# A minibinder for a bacterial blue-light sensor

The target is the FAD-dependent sensor of blue light from *Leeuwenhoekiella aequorea*, possibly just one domain of it.

Target sequence: MIYTLTYVSTAVNLFDNTEINSVLNAVKEQNKVLNISGFLVYKEGTYLQLLEGDKEVVSKLYEKIRSDERHKNVLTLQQSQVSQRVFDDYESGFLVPNNTNLIFDLNSYLKYLRLLEDKEVNQIITIVESIYSKM

Starting binder sequence: DKEREELIEFLRRVAQIFKDIFEVVDDALEDGDIDPDGFEKLFELFIKILKELIEKARELMDENYDDEIIRLMFIVLFIIYRSMSRLYRKIQKR

Predicted structure:
């Protein structure tokens, strides 16, 4: 079983594109080392993150995330167990004014995941799409 | 059906109430009338209410409610969250 967790949070400081790219790349590399897949996106001071992996590893990371002083108002949107990973790797990026992610196209990938026709995955996708569409 | 429409209308009314609350608080910030401890407690209350809304939405998802309703619940929740986050940032710059 794979543990999956999604949250939003508020960055304490706003970042320009160079600063946020550095933060997102560092998180991406750390999560790959921990064998955590998913995504992290940022827009105008809001983070949206999905973590997939071993339950104990994800839970331990999330406790560190919740206590990190670089953001506040961490709100858990969902957490569940699924039979297999739905993200191949860990991806990160930020939204520009036209909702285009510079590193990956999350909307296209979420459409792909709906083709799997997995009820639990579709529920997660509904949550993520709902939040992402309003970022 | 009637239950779905009532839930959607409830959520719209909840979102309007929160928007009105944030506008009042935002106006008070321009006047300088609310202390930092009051704001911290207010944000803790809003996070608690948002968590209750998430728990309700998860319950409805488990009961196989229509995807459109679930989308609306999370959209309303995020609009409220975003307004709170913008207010938080205004207070921190003070």

All structures and binding effects described here come from computation, not from experiment.

## Along the binder's third helix

The first variant combines D67E, F74M and Q92K in helix 3, and its predicted binding is weaker than that of the starting design, our initial baseline. E67 keeps the aspartate's hydrogen bond to target T126 and adds a salt bridge to R114. M74 lies against target I127, as the phenylalanine did, and also S130, while K92 reaches V12. These added contacts do not explain the decline.

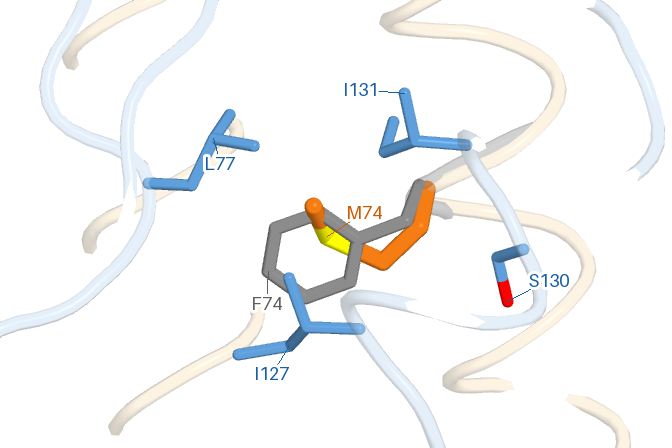
F74M near target I127 and S130, with the old side chain gray, the new one orange and target residues blue. In every panel, a dashed line is a polar contact in that particular model; the text goes by what most predictions agree on, which may be fewer bonds.

With K51E in helix 2 and R89Y and Q92K at the end of helix 3, the design is more likely to bind, by the model. K51 sat near the target's positive R66; glutamate removes that repulsion, rests on target L75 and hydrogen-bonds to the T76 backbone. Y89 keeps the arginine's bonds to the backbone of target A11 and G45 while spreading its ring over T10, L14 and G45. K92 hydrogen-bonds to target N13 and the V12 backbone, where glutamine had no steady partner. Any of these could contribute, and all three edits pass into the new baseline.

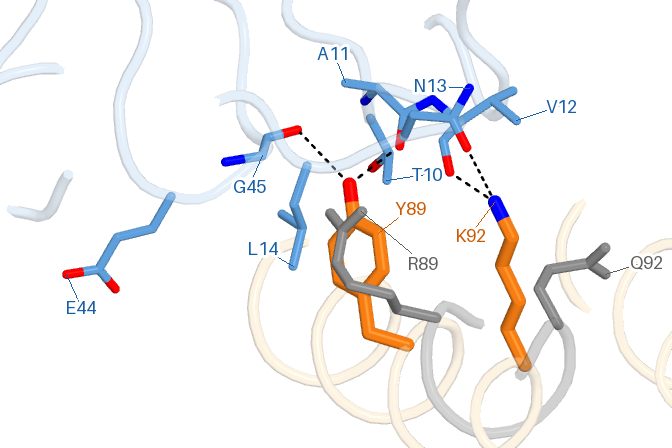
R89Y and Q92K beside target residues T10 to L14 and G45.

R58I, F74M and Y88H make predicted binding much weaker. R58 met target Q78 and hydrogen-bonded to the Q79 backbone, whereas the shorter, nonpolar isoleucine holds on to nothing. M74 moves from target I127 to L77. H88 keeps the tyrosine's contact with target T10 and adds a bond to K72, apparently too little to compensate. The baseline stays.

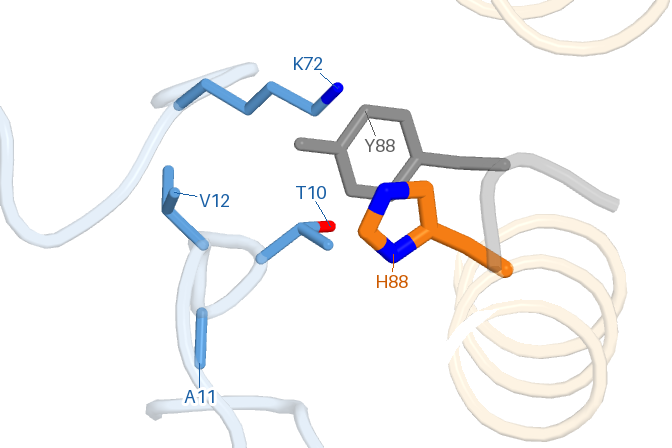
Y88H with target T10, V12 and K72.

A variant carrying R58E, F78I and K92R is far less likely to bind, by the model, and cannot be placed reliably on the target. In the baseline, F78 fills a largely nonpolar patch formed by target T46, I131, K134 and M135, which isoleucine may be too small to cover. The other edits disturb the residues bonded to target Q79, V12 and N13, so the cause remains open.

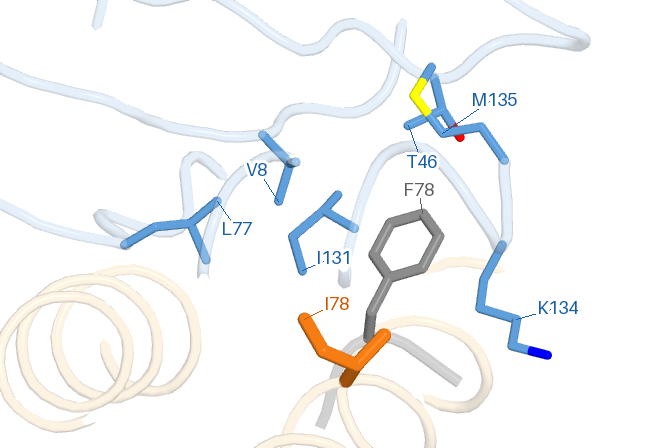
F78I near target T46, I131 and M135, with the variant laid onto the baseline pose.

## The aromatic side chains of helix 3

Predicted binding is also much weaker with M61F, Y81F and Y89E. At the end of helix 2, F61 keeps the methionine's contacts with target Q123, T126 and I127 but lacks its backbone hydrogen bond. F81 still covers target V8, S9, N73 and L75, yet without a hydroxyl it loses the bonds to T10 and N73. E89 gives up the tyrosine's hold around target L14 and G45. Shedding these polar anchors is a plausible cause.

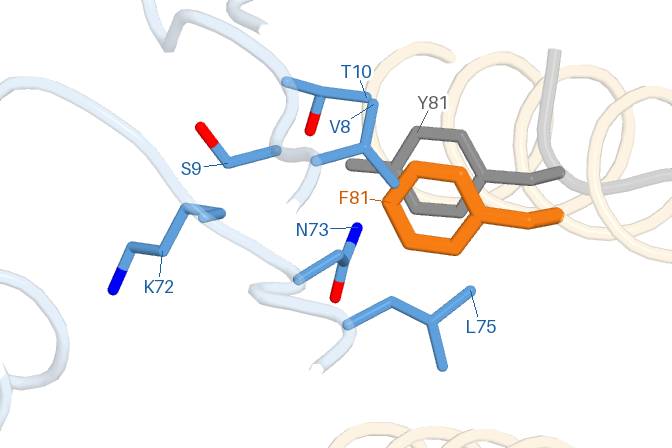
Y81F among target V8, S9, T10, N73 and L75.

F74A, F78Y and R82L together leave the design much less likely to bind, by the model. The binder shifts: A74 meets target L75 instead of I127, and L82 meets T46 instead of bonding to the K134 backbone. Y78 leaves the phenylalanine's patch and takes over the contacts Y81 had with target V8 to T10, N73 and L75. This suggests the helix slides by about a turn, so an added hydroxyl can have effects well beyond its own position.

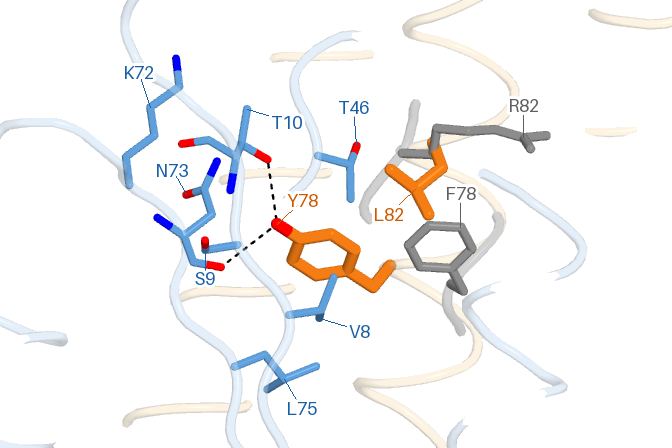
F78Y and R82L with target V8, T10, T46 and N73.

For I54A, F74M and Y88R, predicted binding is far weaker. I54, in helix 2, nestles against target L75 and L77, but alanine only grazes L75 and T76. M74 again trades target I127 for L77. R88 retains the contact with target T10 and bonds to the A11 and V12 backbone, though it brings a positive charge close to K72. Thinner hydrophobic contact and charge repulsion may both count.

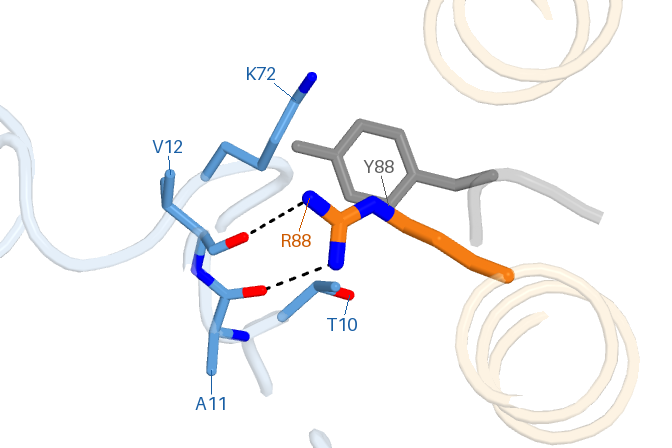
Y88R beside target A11, V12 and K72.

The model rates a variant with E51N, R82Q and Y89T much less likely to bind and gives it no dependable placement. Each replaced residue had hydrogen-bonded to the target's backbone: E51 at T76, R82 at K134, and Y89 at A11 and G45. The replacements are all shorter and may not span those gaps.

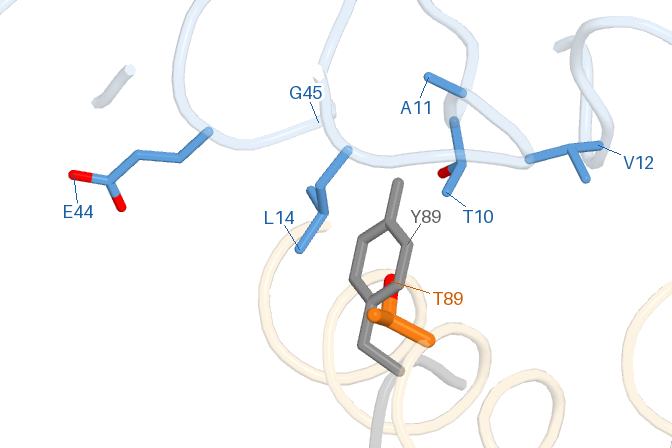
Y89T near target A11, L14 and G45, with the variant laid onto the baseline pose.

I47Q, F74Y and Y81S yield far weaker predicted binding. Q47 merely brushes target N73, where isoleucine leaned on both N73 and L75. Y74 stays on target I127 and adds a bond to the L77 backbone. S81 can hydrogen-bond to target N73 but covers none of the surface the tyrosine did, which suggests that a polar group alone is insufficient here.

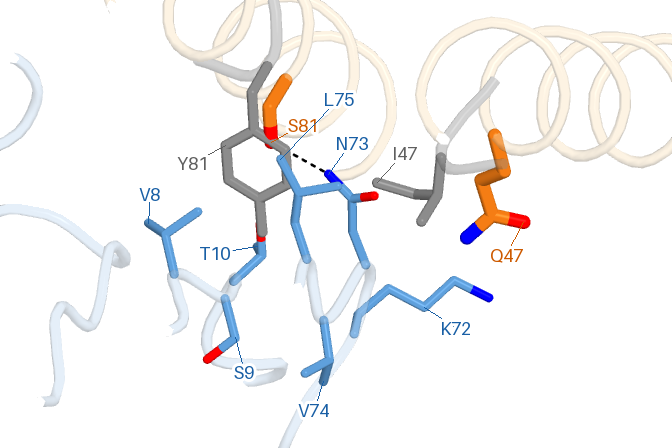
Y81S and I47Q near target V8, N73 and L75.

## Helix 2 and the start of helix 3

With E51Y, I54W and R71N, the design is much less likely to bind, by the model. Y51 still touches target L75 but loses the bond to T76. The bulky W54 leaves target L75 for L77 and I131, and binder I47 and L50 lose L75 too, as though the ring pries helix 2 away. N71 exchanges the arginine's salt bridge to target E129 for a hydrogen bond to S130.

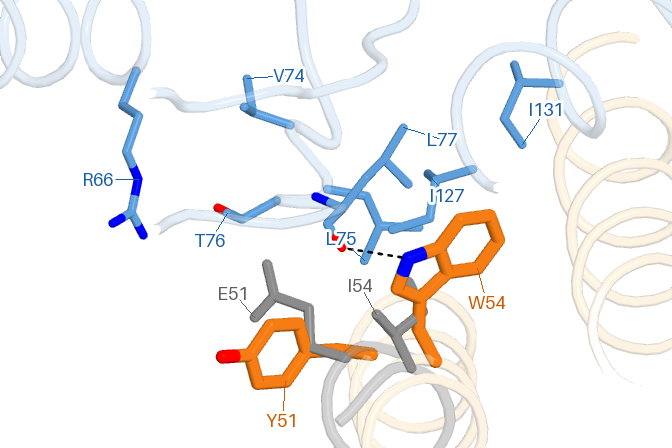
I54W and E51Y with target L75, T76, L77 and I131.

E40S, F43Y and Y81F likewise make predicted binding much weaker, and the binder shifts position. S40 loses a marginal contact with target K72, and Y43 sits against N73 as phenylalanine did. F81 again covers the tyrosine's site without making its hydrogen bonds. Both Y81F variants fare poorly, which points toward those bonds, although neither tests the edit alone.

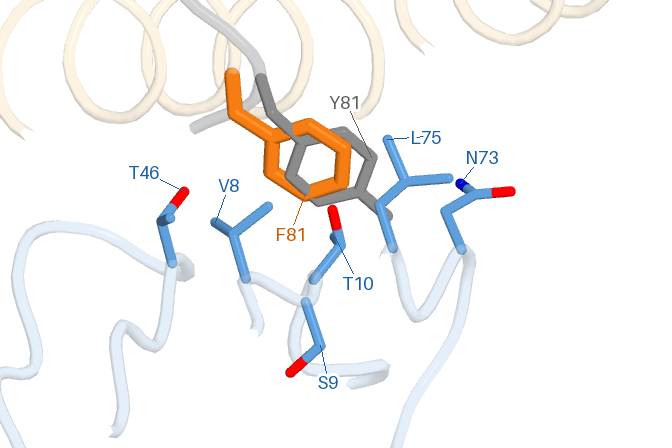
Y81F among target V8, T10, N73 and L75, with the old binder laid onto the new pose.

The combination of D62E, D67W and R71Y is less likely to bind, by the model. Position 62 loses only faint contacts, but the other edits remove the hydrogen bond to target T126 and the salt bridge to E129. The binder relocates, with W67 on target L50 and V86, Y71 on target F87 and P97, and helix 1 drawn into the interface. The new rings may prefer another hydrophobic surface to this polar edge.

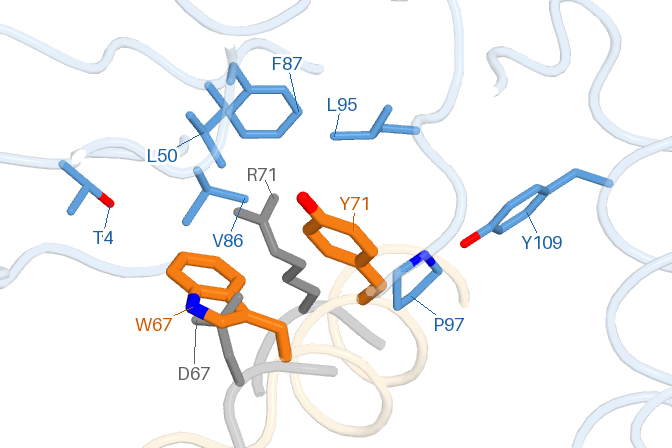
R71Y and D67W by target L50, V86, F87 and P97, with the old binder laid onto the new pose.

## The middle of the interface, around positions 78 and 81

Predicted binding is far weaker for N64S, F78L and Y81R, and no convincing complex emerges. N64, in the loop before helix 3, had hydrogen-bonded to target K119. Leucine offers less surface than F78, and arginine puts a flexible, charged chain where the Y81 ring lay over target V8 and L75. Losing both rings probably undermines the center of the interface.

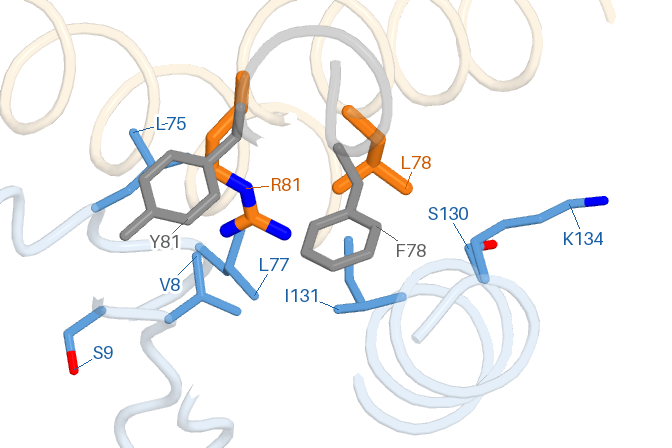
Y81R and F78L near target V8, L75 and I131, with the variant laid onto the baseline pose.

E51D, I70K and F78D make the design much less likely to bind, by the model, again without a trustworthy pose. D51 shortens the side chain that reached target T76, and K70 adds charge where isoleucine skimmed T126. D78 would put a carboxylate against target I131 and M135, where shedding its water is likely to be costly.

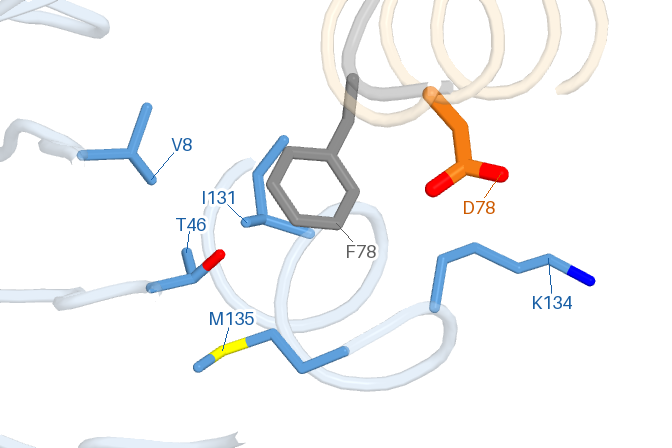
F78D near target I131, K134 and M135, with the variant laid onto the baseline pose.

A variant with M61D, Y81T and Y88R has much weaker predicted binding, and its position is uncertain. Aspartate is a poor substitute for methionine against target I127, threonine cannot match the Y81 ring's reach across V8 and L75, and arginine again risks repulsion from K72. These are inferences from the baseline's contacts.

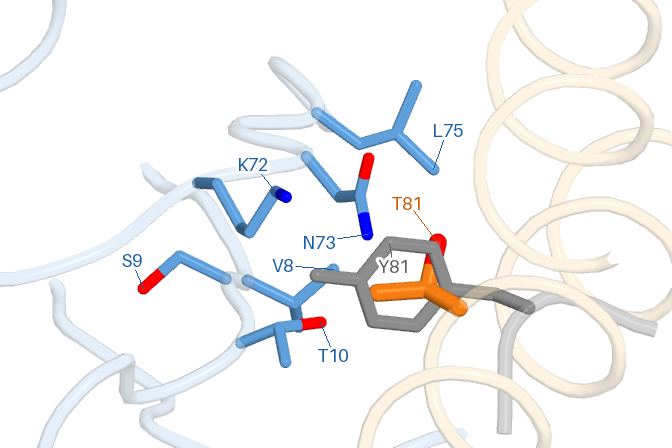
Y81T with target V8, T10, N73 and L75.

By the model, F43V, F74L and F78W leave the binder far less likely to bind, with no settled pose. The first two edits shrink side chains that rested on target N73 and I127, while the third enlarges the one facing I131 and M135. Smaller, larger and more polar replacements for F78 all appear in poor variants, hinting at a close fit for phenylalanine.

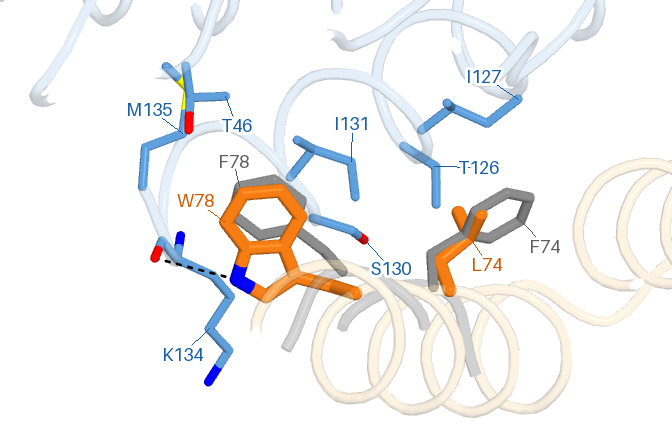
F78W and F74L near target I127, I131 and M135.

## Around target N73 and the binder's connecting loop

I47Y, D62Q and Y81W leave predicted binding about the same. Y47 moves from target N73 to V74, bonding to its backbone while staying on L75, and Q62 has no steady partner. W81 covers the tyrosine's site, extends to target T46 and keeps a hydrogen bond to the N73 backbone. Its ring NH can donate a bond that phenylalanine cannot, which may explain why it is tolerated. The edits are not carried forward.

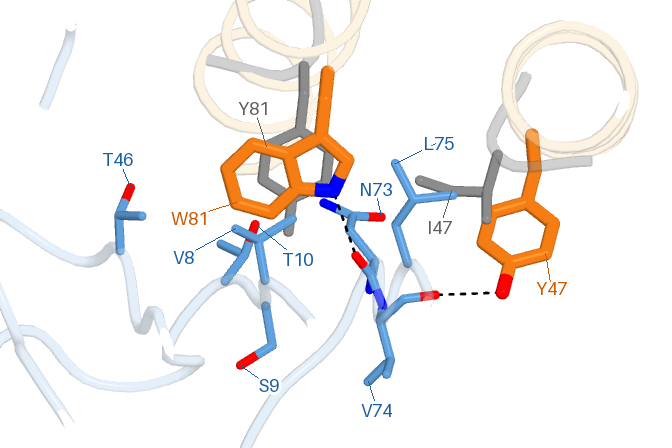
Y81W and I47Y with target T46, N73, V74 and L75.

With F43N, Y81H and S85T, predicted binding is stronger. N43 replaces a ring's contact with target N73 by a hydrogen bond. H81 still covers target V8, S9, N73 and L75 and bonds to the N73 backbone, though the bonds to T10 are gone. T85 preserves the serine's bond to target T10 and adds contact with G45, while binder L77 now meets target L75 and L77. A snugger fit may be responsible, but no single edit can take the credit. This variant becomes the baseline.

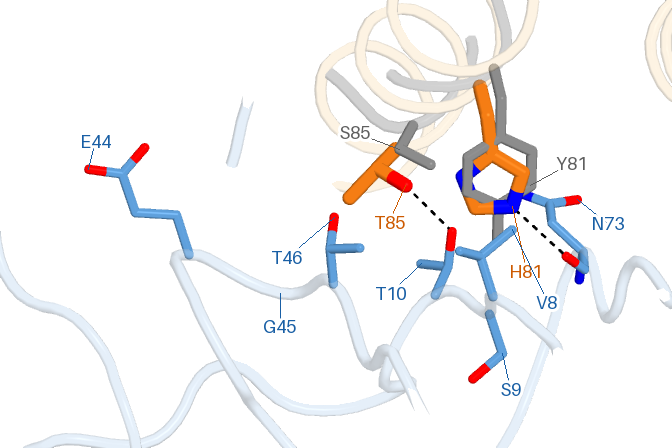
Y81H and S85T with target V8, T10, G45 and N73.

D27K, E59D and N64D produce a design about as likely to bind as this baseline, by the model. Position 27 in helix 1 and position 59 in helix 2 have no steady target contact before or after. D64 turns a slight touch with target K119 into a salt bridge, but such exposed pairs compete with water and may add little. The baseline is retained.

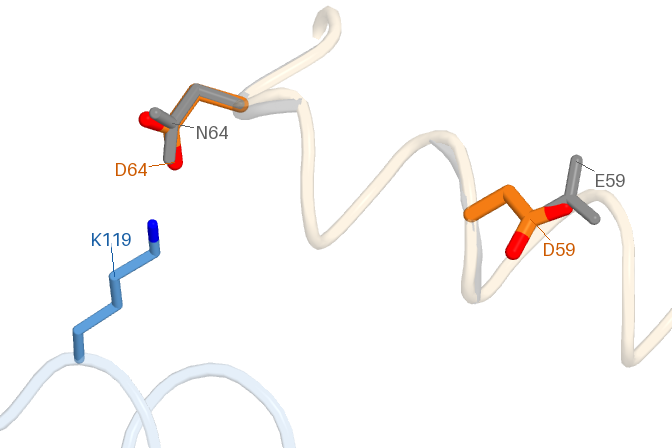
N64D and E59D, with target K119 drawn.

## What this target wants from a binder

The best design carries F43N, K51E, Y81H, S85T, R89Y and Q92K. Its modelled interface is confident, and its predicted binding is stronger than at the start.

Final binder sequence: DKEREELIEFLRRVAQIFKDIFEVVDDALEDGDIDPDGFEKLNELFIKILEELIEKARELMDENYDDEIIRLMFIVLFIIHRSMTRLYYKIKKR

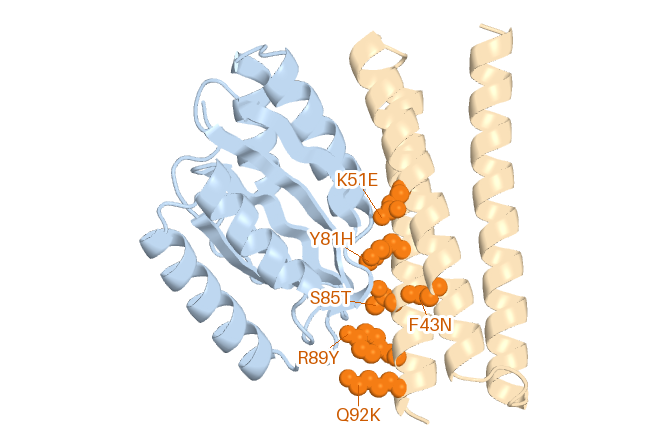
The final complex, with the target pale blue, the binder pale orange and side chains that differ from the start as orange spheres.

Because edits always come in groups, preferences at single positions are inferences. The predictions favor a hydrophobic center: binder F78 against target I131 and M135, F74 and M61 against I127, and I54 and its neighbors against L75 and L77. At position 81 they favor a ring that can also donate a hydrogen bond to the target's N73 backbone, as histidine, tyrosine and tryptophan do.

Around that center, they favor polar side chains with matching partners: N43 for target N73, R71 for E129, R82 for the K134 backbone, and T85 for T10. At the tip of helix 3, Y89 and K92 suit the target's A11 to L14 stretch.

The predictions argue against replacing F74 or F78, greatly shrinking or enlarging I54, or stripping position 81 of its ring or its donor. They also discourage positive charge near target R66 and K72, and large aromatics at binder positions 67 and 71, which may draw the binder to a different surface.